# Mutating a nanobody against DivK

The target was the polar-differentiation response regulator DivK from Sphingomonadaceae.

Target sequence: MLVVEDNELNLKLFCDLLRAHGHEVLPLRDGRDVVAQALEFRPDLVITDIHLPHVSGLDLIISLKRDPRLALVPIMAVTAYAGKGDEDRIRGAGAQAYVSKPISVLRFIEQVNALL

Starting nanobody, numbered sequentially along the chain: EVQLVESGGGLVEAGGSLRLSCVASGLTSRIRTMAWFRQVPGQEREFVSHITVSDGGTYYADSVKGRFTISRDNAKNAMYLQMNELKPDDTAVYYCAARVPRIRPSGVPGAEIFWGQGTQVTVSS

Predicted complex (target, then binder):
């Protein structure tokens, strides 16, 4: 699992949940090197916050989908805002799932399992 | 394992249409995602489209959005790519791909990708 989240508490929450379910996790607090890190780490799932410092989460999703070695890796987007227009943009960029904050533990794990 | 066989490629005039098929065999119940890629000799393989088996969700590269439609027939273990309004730039070998869960030696869930042998699509101007 590759997790991109700038909020330290949310990043810890996601990592702790995923590790408790046996997943190897690479946490990133910003998205500037996400493609290079993903190519080295070879994640089975990418979880990214849409609102990141330095780079748009939507552009990050697009960049991951452009690389043929990463294009089939499922992406779950996480955001504090869940307007219908936001969901359409996130899915249009290539995310397979979209989850709003605050995160339900059960929903988070269910969505992860559905994507794997 | 999973074996993938593409068909439906050929020569077509610009503005024309083709329908590609990909038939999966082997352990097909394990497939989670199927996809189309394409490659021009001397270039990297380019993502075209994918479809998620569980909910039928689709995604398209910007270069084909609005012109290509991916679909799947679960009963036949087949995936299709309807290609309309073809352009010379669409000329490539088209590959089918399938993403399948596998258990890593550590016991952690992972994935493996299986590829077909490809079918040639040529769009004449």
């Amino acid at each position: 699992m590759l997790v991109v989240e700038d909020n330290e508490l949310n990043l810890k929450l996601f990592c702790d949940l995923l590790r408790a379910h046996g997943h190897e996790v690479l946490p990133l607090r910003d998205g500037r090197d996400v493609v290079a890190q993903a190519l080295e780490f070879r994640p089975d799932l990418v979880i990214t916050d849409i609102h990141l410092p330095h780079v748009s989460g939507l552009d990050l999703i697009i960049s991951l989908k452009r690389d043929p070695r990463l294009a089939l890796v499922p992406i779950m987007a996480v955001t504090a805002y869940a307007g219908k227009g936001d969901e359409d943009r996130i899915r249009g960029a290539g995310a397979q799932a979209y989850v709003s904050k605050p995160i339900s533990v059960l929903r988070f794990i269910e969505q992860v399992n559905a994507l794997l | 394992e999973v074996q993938l066989v593409e068909s439906g490629g050929g020569l077509v005039e610009a503005g024309g249409s083709l329908r590609l098929s990909c038939v999966a065999s082997g352990l097909t119940s394990r497939i989670r995602t199927m996809a189309w890629f394409r490659q021009v000799p001397g270039q990297e393989r380019e993502f075209v489209s994918h479809i998620t088996v569980s909910d039928g969700g689709t995604y398209y590269a910007d270069s084909v959005k609005g012109r290509f439609t991916i679909s799947r027939d679960n009963a036949k273990n087949a995936m299709y790519l309807q290609m309309n309004e073809l352009k010379p730039d669409d000329t490539a070998v088209y590959y089918c791909a399938a993403r399948v869960p596998r258990i890593r030696p550590s016991g952690v869930p992972g994935a493996e990708i299986f590829w077909g042998q490809g079918t040639q699509v040529t769009v004449s101007s």

All structures and changes in binding described here were computed predictions, not laboratory measurements.

## CDR2 and the arginines of CDR3

The first mutant, Tyr59Leu + Arg104Asp, was predicted to destabilize the complex relative to its parent, the starting nanobody. In CDR2, Tyr59 had rested against the target's Lys65, Ala93 and Gly94 and hydrogen-bonded to the Ala93 backbone. In CDR3, Arg104 had formed a salt bridge with the target's Asp44.

The mutant could not be placed reliably on DivK, so its contacts were unknown. Leucine lacks tyrosine's ring and hydroxyl, and aspartate would set one negative charge near another. Either mutation could have been responsible, and neither was kept.

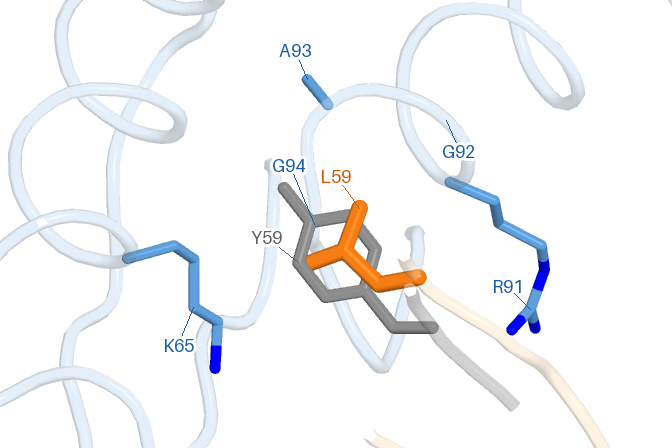
Tyr59Leu near DivK's Lys65, Ala93 and Gly94, with the old side chain in gray, the new one in orange and target residues in blue. Here and below, any dashes link polar atoms that lie close in one sampled model; the description keeps to bonds found in a majority of the models.

Arg99His came out behind the parent in the prediction. The binder's Arg99 had lain against the target's Leu72 and Pro74 while donating a hydrogen bond to the backbone of DivK's Asp44. No trustworthy arrangement emerged for the mutant. Histidine is shorter and usually uncharged, so it may have been unable to span both a nonpolar patch and a backbone oxygen.

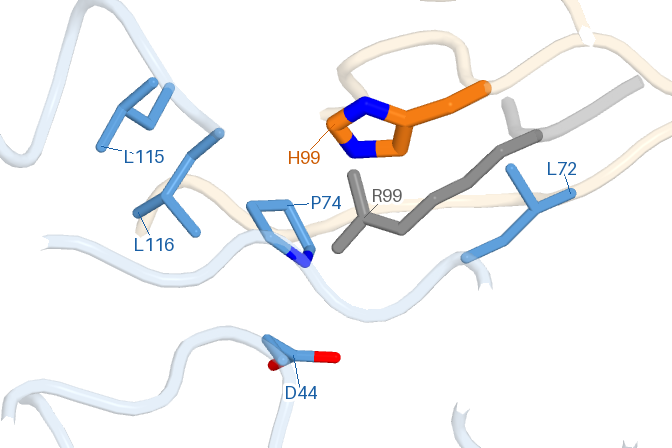
Arg99His beside the target's Asp44, Leu72 and Pro74.

Thr52Gln + Arg99Glu was predicted to be deleterious. The parent's Thr52 had only grazed the target's Gln96, whereas Arg99 had supplied both packing and a hydrogen bond. The mutant's binding geometry was uncertain. A glutamate carboxylate cannot donate that bond, which made position 99 the likelier cause, although the two mutations were not separated.

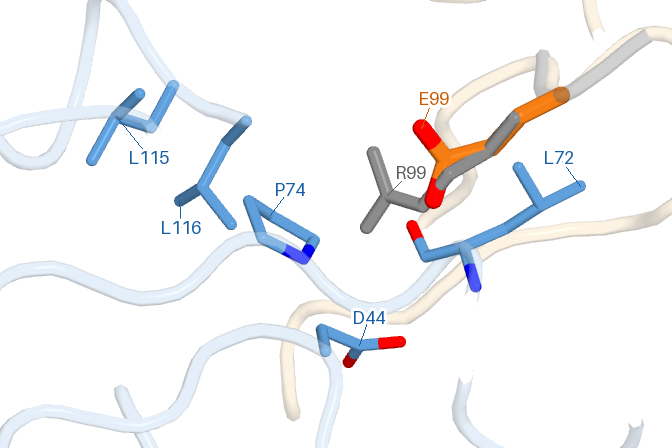
Arg99Glu, overlaid on the parent's pose, near the target's Asp44, Leu72 and Pro74.

## Around DivK's Asp44, Gln96 and C-terminus

Ala111Thr was predicted to stabilize the complex and became the new parent. Alanine at this CDR3 position had reached the target's Asp44 only through a backbone hydrogen bond. Threonine kept that bond, added a side-chain hydrogen bond to Asp44 and leaned on the target's terminal Leu116. With both a hydroxyl and a methyl group, it seemed to suit a spot between an acid and a leucine. Meanwhile, the binder's Arg99 lost its bond to the Asp44 backbone, suggesting that this particular bond was dispensable.

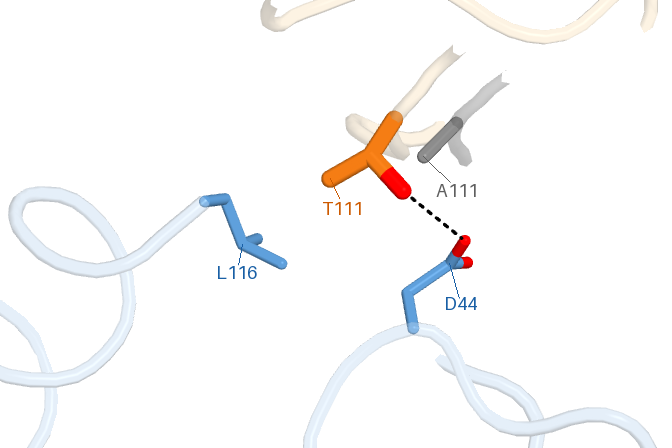
Ala111Thr with the target's Asp44 and Leu116.

Pro101Arg came out ahead in the prediction and was carried forward. Proline in CDR3 had made only glancing contact with the target's Leu116, while arginine lay against it and hydrogen-bonded to its backbone. A long side chain with a hydrogen-bond-donating tip plausibly matched the end of the target chain. Elsewhere, the binder's Arg32 gained packing against Leu116, and its Asp62 lost a salt bridge to the target's Arg66.

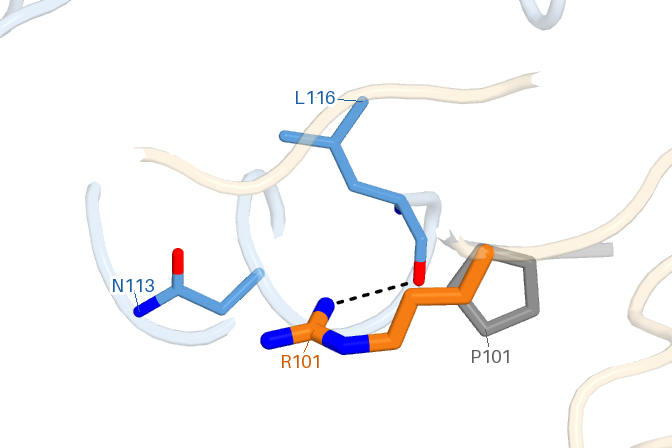
Pro101Arg with the target's Asn113 and Leu116.

Thr52Glu + Gly110Thr was predicted to be beneficial, and both mutations joined the parent. In CDR2, Glu52 settled against the target's Gln96, which threonine had scarcely reached, and nearby Asp55 gained a salt bridge to the target's Arg91. In CDR3, Thr110 hydrogen-bonded to the target's Asp44, which glycine had only brushed.

The binder's Thr111 gave up its bonds to Asp44, so that acid in effect changed partners within the loop. The predicted gain could have come from either mutation or from both.

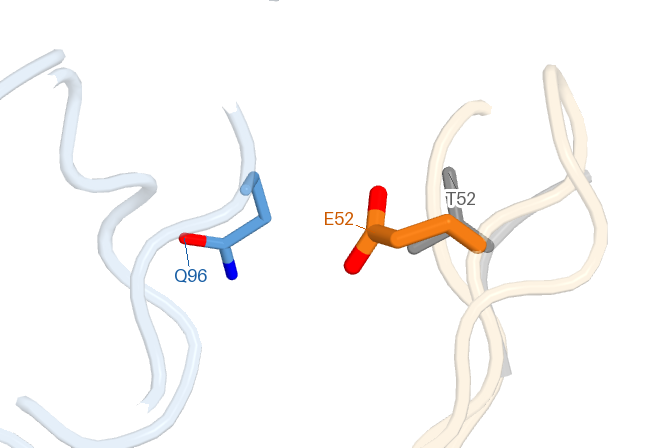
Thr52Glu beside the target's Gln96.

Arg104Ile + Thr111Asp was predicted to destabilize the complex severely. In the parent, Arg104 had paired with the target's Asp44, and Thr111 had touched the target's Leu116. The mutant had no dependable pose. Removing a positive charge and adding a negative one near Asp44 probably made the loop a poor electrostatic match, though each mutation's share was unknown.

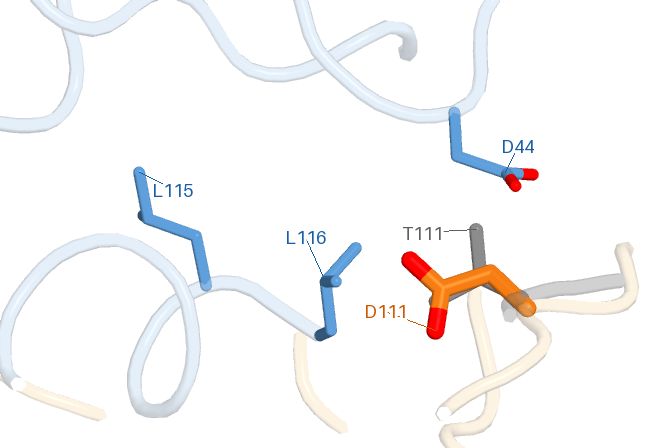
Thr111Asp, overlaid on the parent's pose, with the target's Asp44, Leu115 and Leu116.

Arg32Asn, in CDR1, came out behind in the prediction. Asparagine preserved the hydrogen bond to the backbone of the target's Leu116 but lost arginine's packing against that residue. This suggested that the hydrogen bond was only part of arginine's contribution, and that its long stem or its charge also mattered.

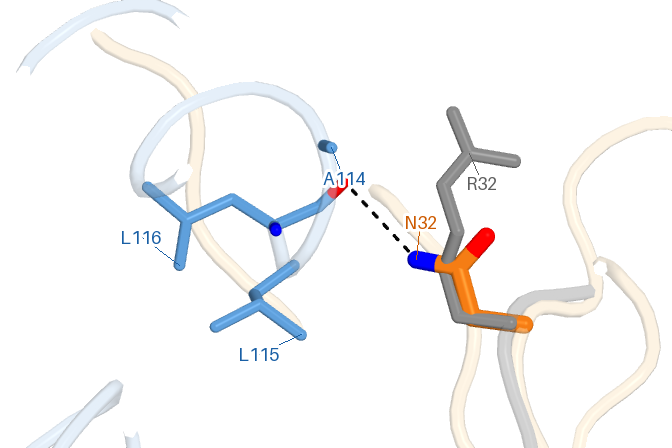
Arg32Asn near the target's Ala114, Leu115 and Leu116.

## CDR3 against DivK's Pro74 and Leu115

Arg99Thr was predicted to be strongly deleterious. By this stage, the parent's Arg99 rested on the target's Pro74 and hydrogen-bonded to the backbone of the target's Leu115. The mutant could not be positioned with confidence. Threonine can donate a hydrogen bond, but it was probably too short to do so here.

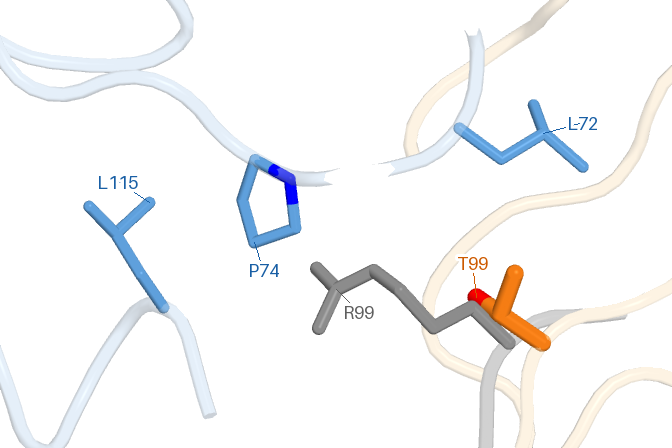
Arg99Thr with the target's Leu72, Pro74 and Leu115.

Arg99Ile fell far behind the parent in the prediction. Again, no reliable contacts could be read from the mutant. Isoleucine might suit a nonpolar neighbour such as the target's Pro74, but its side chain cannot replace the bond to DivK's Leu115 backbone. Hydrophobic character alone appeared insufficient.

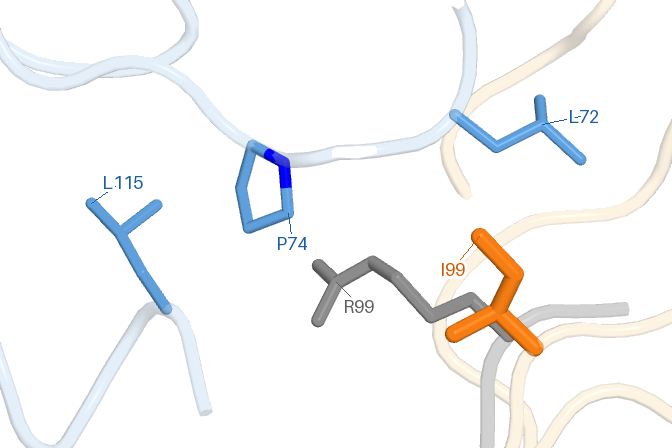
Arg99Ile near the target's Leu72, Pro74 and Leu115.

For Arg99Tyr + Arg101Leu, the prediction was a large destabilization. The pair removed the arginines that had bonded to the backbones of the target's Leu115 and Leu116, and the mutant's placement was unresolved. The loss could not be assigned to one mutation, but it fitted the idea that this end of DivK favored long, positively charged donors.

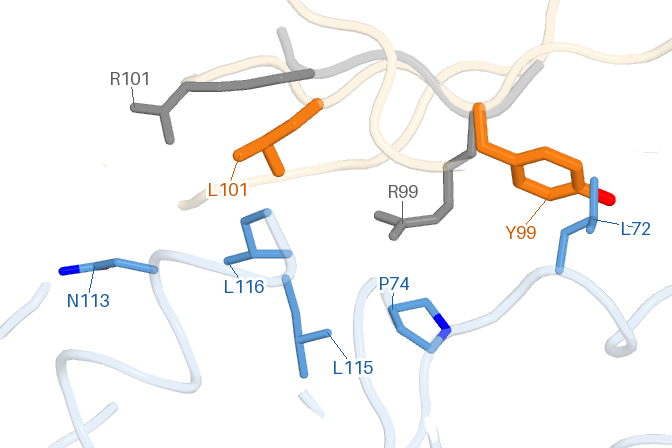
Arg99Tyr + Arg101Leu, overlaid on the parent's pose, with the target's Pro74, Leu115 and Leu116.

## CDR2 and the CDR3 contact with DivK's His23

Glu52Tyr was predicted to be deleterious. Tyrosine lay against the target's Gln96 just as glutamate had, so the contacts did not explain the difference. The ring's bulk or the loss of charge may have played a part.

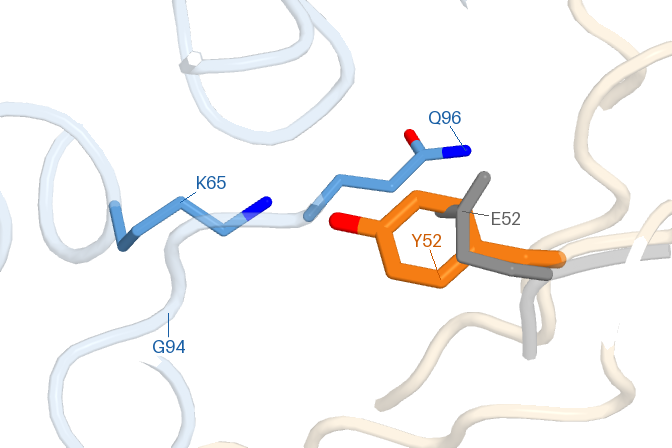
Glu52Tyr with the target's Lys65, Gly94 and Gln96.

His50Asp was predicted to be neutral. The binder's His50 had hydrogen-bonded to the target's Lys65 and touched its Leu72. Aspartate formed a salt bridge with Lys65 but lost the Leu72 contact, while the nanobody's framework Phe37 gained contact with the target's Ala71. These changes may have roughly cancelled, and the parent kept histidine.

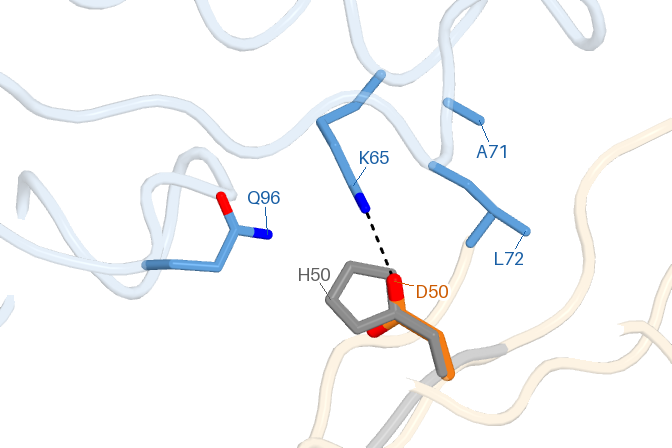
His50Asp among the target's Lys65, Ala71, Leu72 and Gln96.

Asp55Thr came out about level with the parent in the prediction and was not adopted. The salt bridge to the target's Arg91 disappeared, and threonine found no lasting partner. The bridge therefore seemed to contribute little, as often happens when water competes for charged groups at a protein surface.

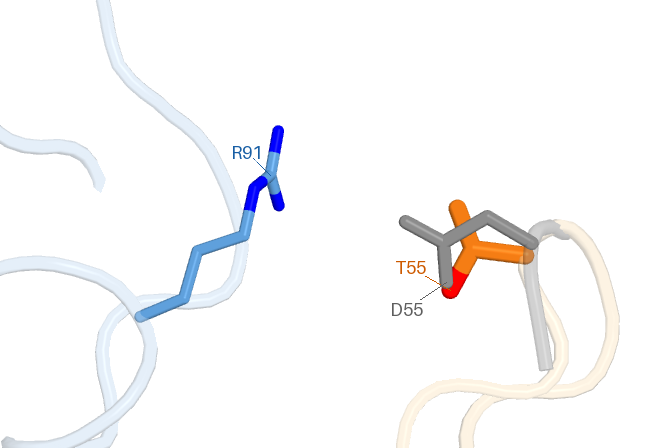
Asp55Thr beside the target's Arg91.

Asp55Lys + Pro109Thr was predicted to destabilize the complex greatly. Lys55 lost the bridge to the target's Arg91 and made no persistent contact. In CDR3, Pro109 had rested on the target's His23 and Leu116, whereas threonine retained only Leu116.

The changes spread further. The binder's Arg104 lost its salt bridge, Arg101 its hydrogen bond and His50 its contact with DivK's Leu72. New contacts from the binder's Arg32, Phe37 and Thr110 to the target's Ala114, Ala71 and Asp44, respectively, did not make up the difference. Since losing the Asp55 bridge had been tolerated, likelier causes were repulsion between lysine and the target's Arg91, a loosening of CDR3 without its rigid proline, or both.

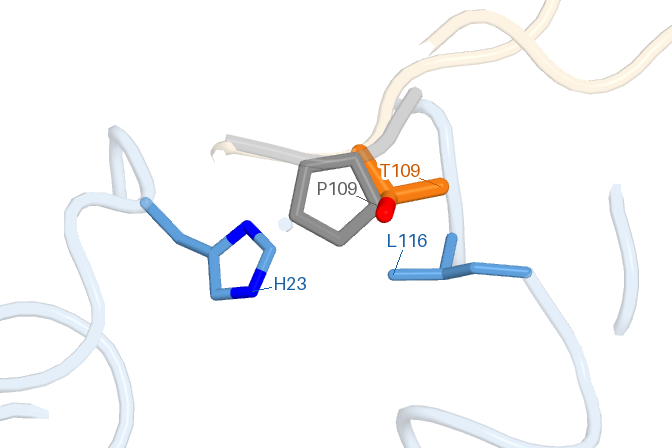
Pro109Thr with the target's His23 and Leu116.

## The whole interface

The best design carried Thr52Glu + Pro101Arg + Gly110Thr + Ala111Thr. It came out far ahead of the starting nanobody in the prediction, and its interface was modelled with confidence.

Final sequence: EVQLVESGGGLVEAGGSLRLSCVASGLTSRIRTMAWFRQVPGQEREFVSHIEVSDGGTYYADSVKGRFTISRDNAKNAMYLQMNELKPDDTAVYYCAARVRRIRPSGVPTTEIFWGQGTQVTVSS

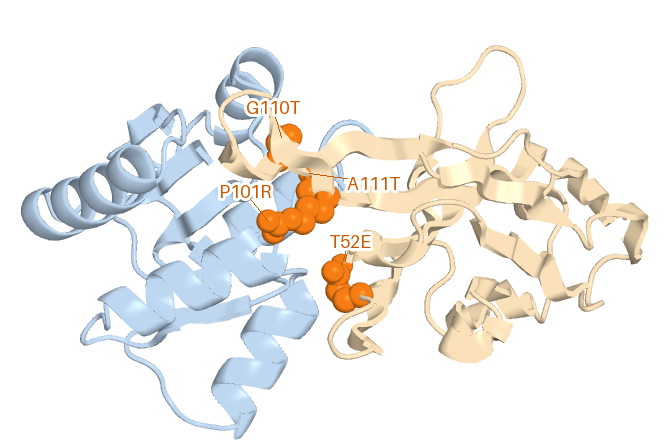
The final complex, with DivK in pale blue, the nanobody in pale orange and the side chains that differ from the start as orange spheres.

The predictions favored a binder that gripped DivK's C-terminal Leu115 and Leu116 with arginines at positions 32, 99 and 101, each combining packing with a hydrogen bond to the target backbone. Around the target's Asp44, they favored a positive charge at binder position 104 and threonines at 110 and 111, the former bonding to the acid and the latter resting on DivK's Leu116. In CDR2, the preferred design had glutamate at 52 and tyrosine at 59, while position 50 accepted histidine or aspartate and position 55 aspartate or threonine. The evidence for binder positions 59, 104, 109 and 110 came only from double mutants. The binder's Ala35, Phe37, Phe47 and Ile113 covered the target's nonpolar Pro68, Ala71 and Leu72, but were never varied.

Above all, the predictions argued against replacing the binder's Arg99, since every mutant lacking it fell behind. They also disfavored asparagine at 32 and tyrosine at 52 and, less certainly, the loss of Pro109, lysine at 55, and acidic side chains near DivK's Asp44.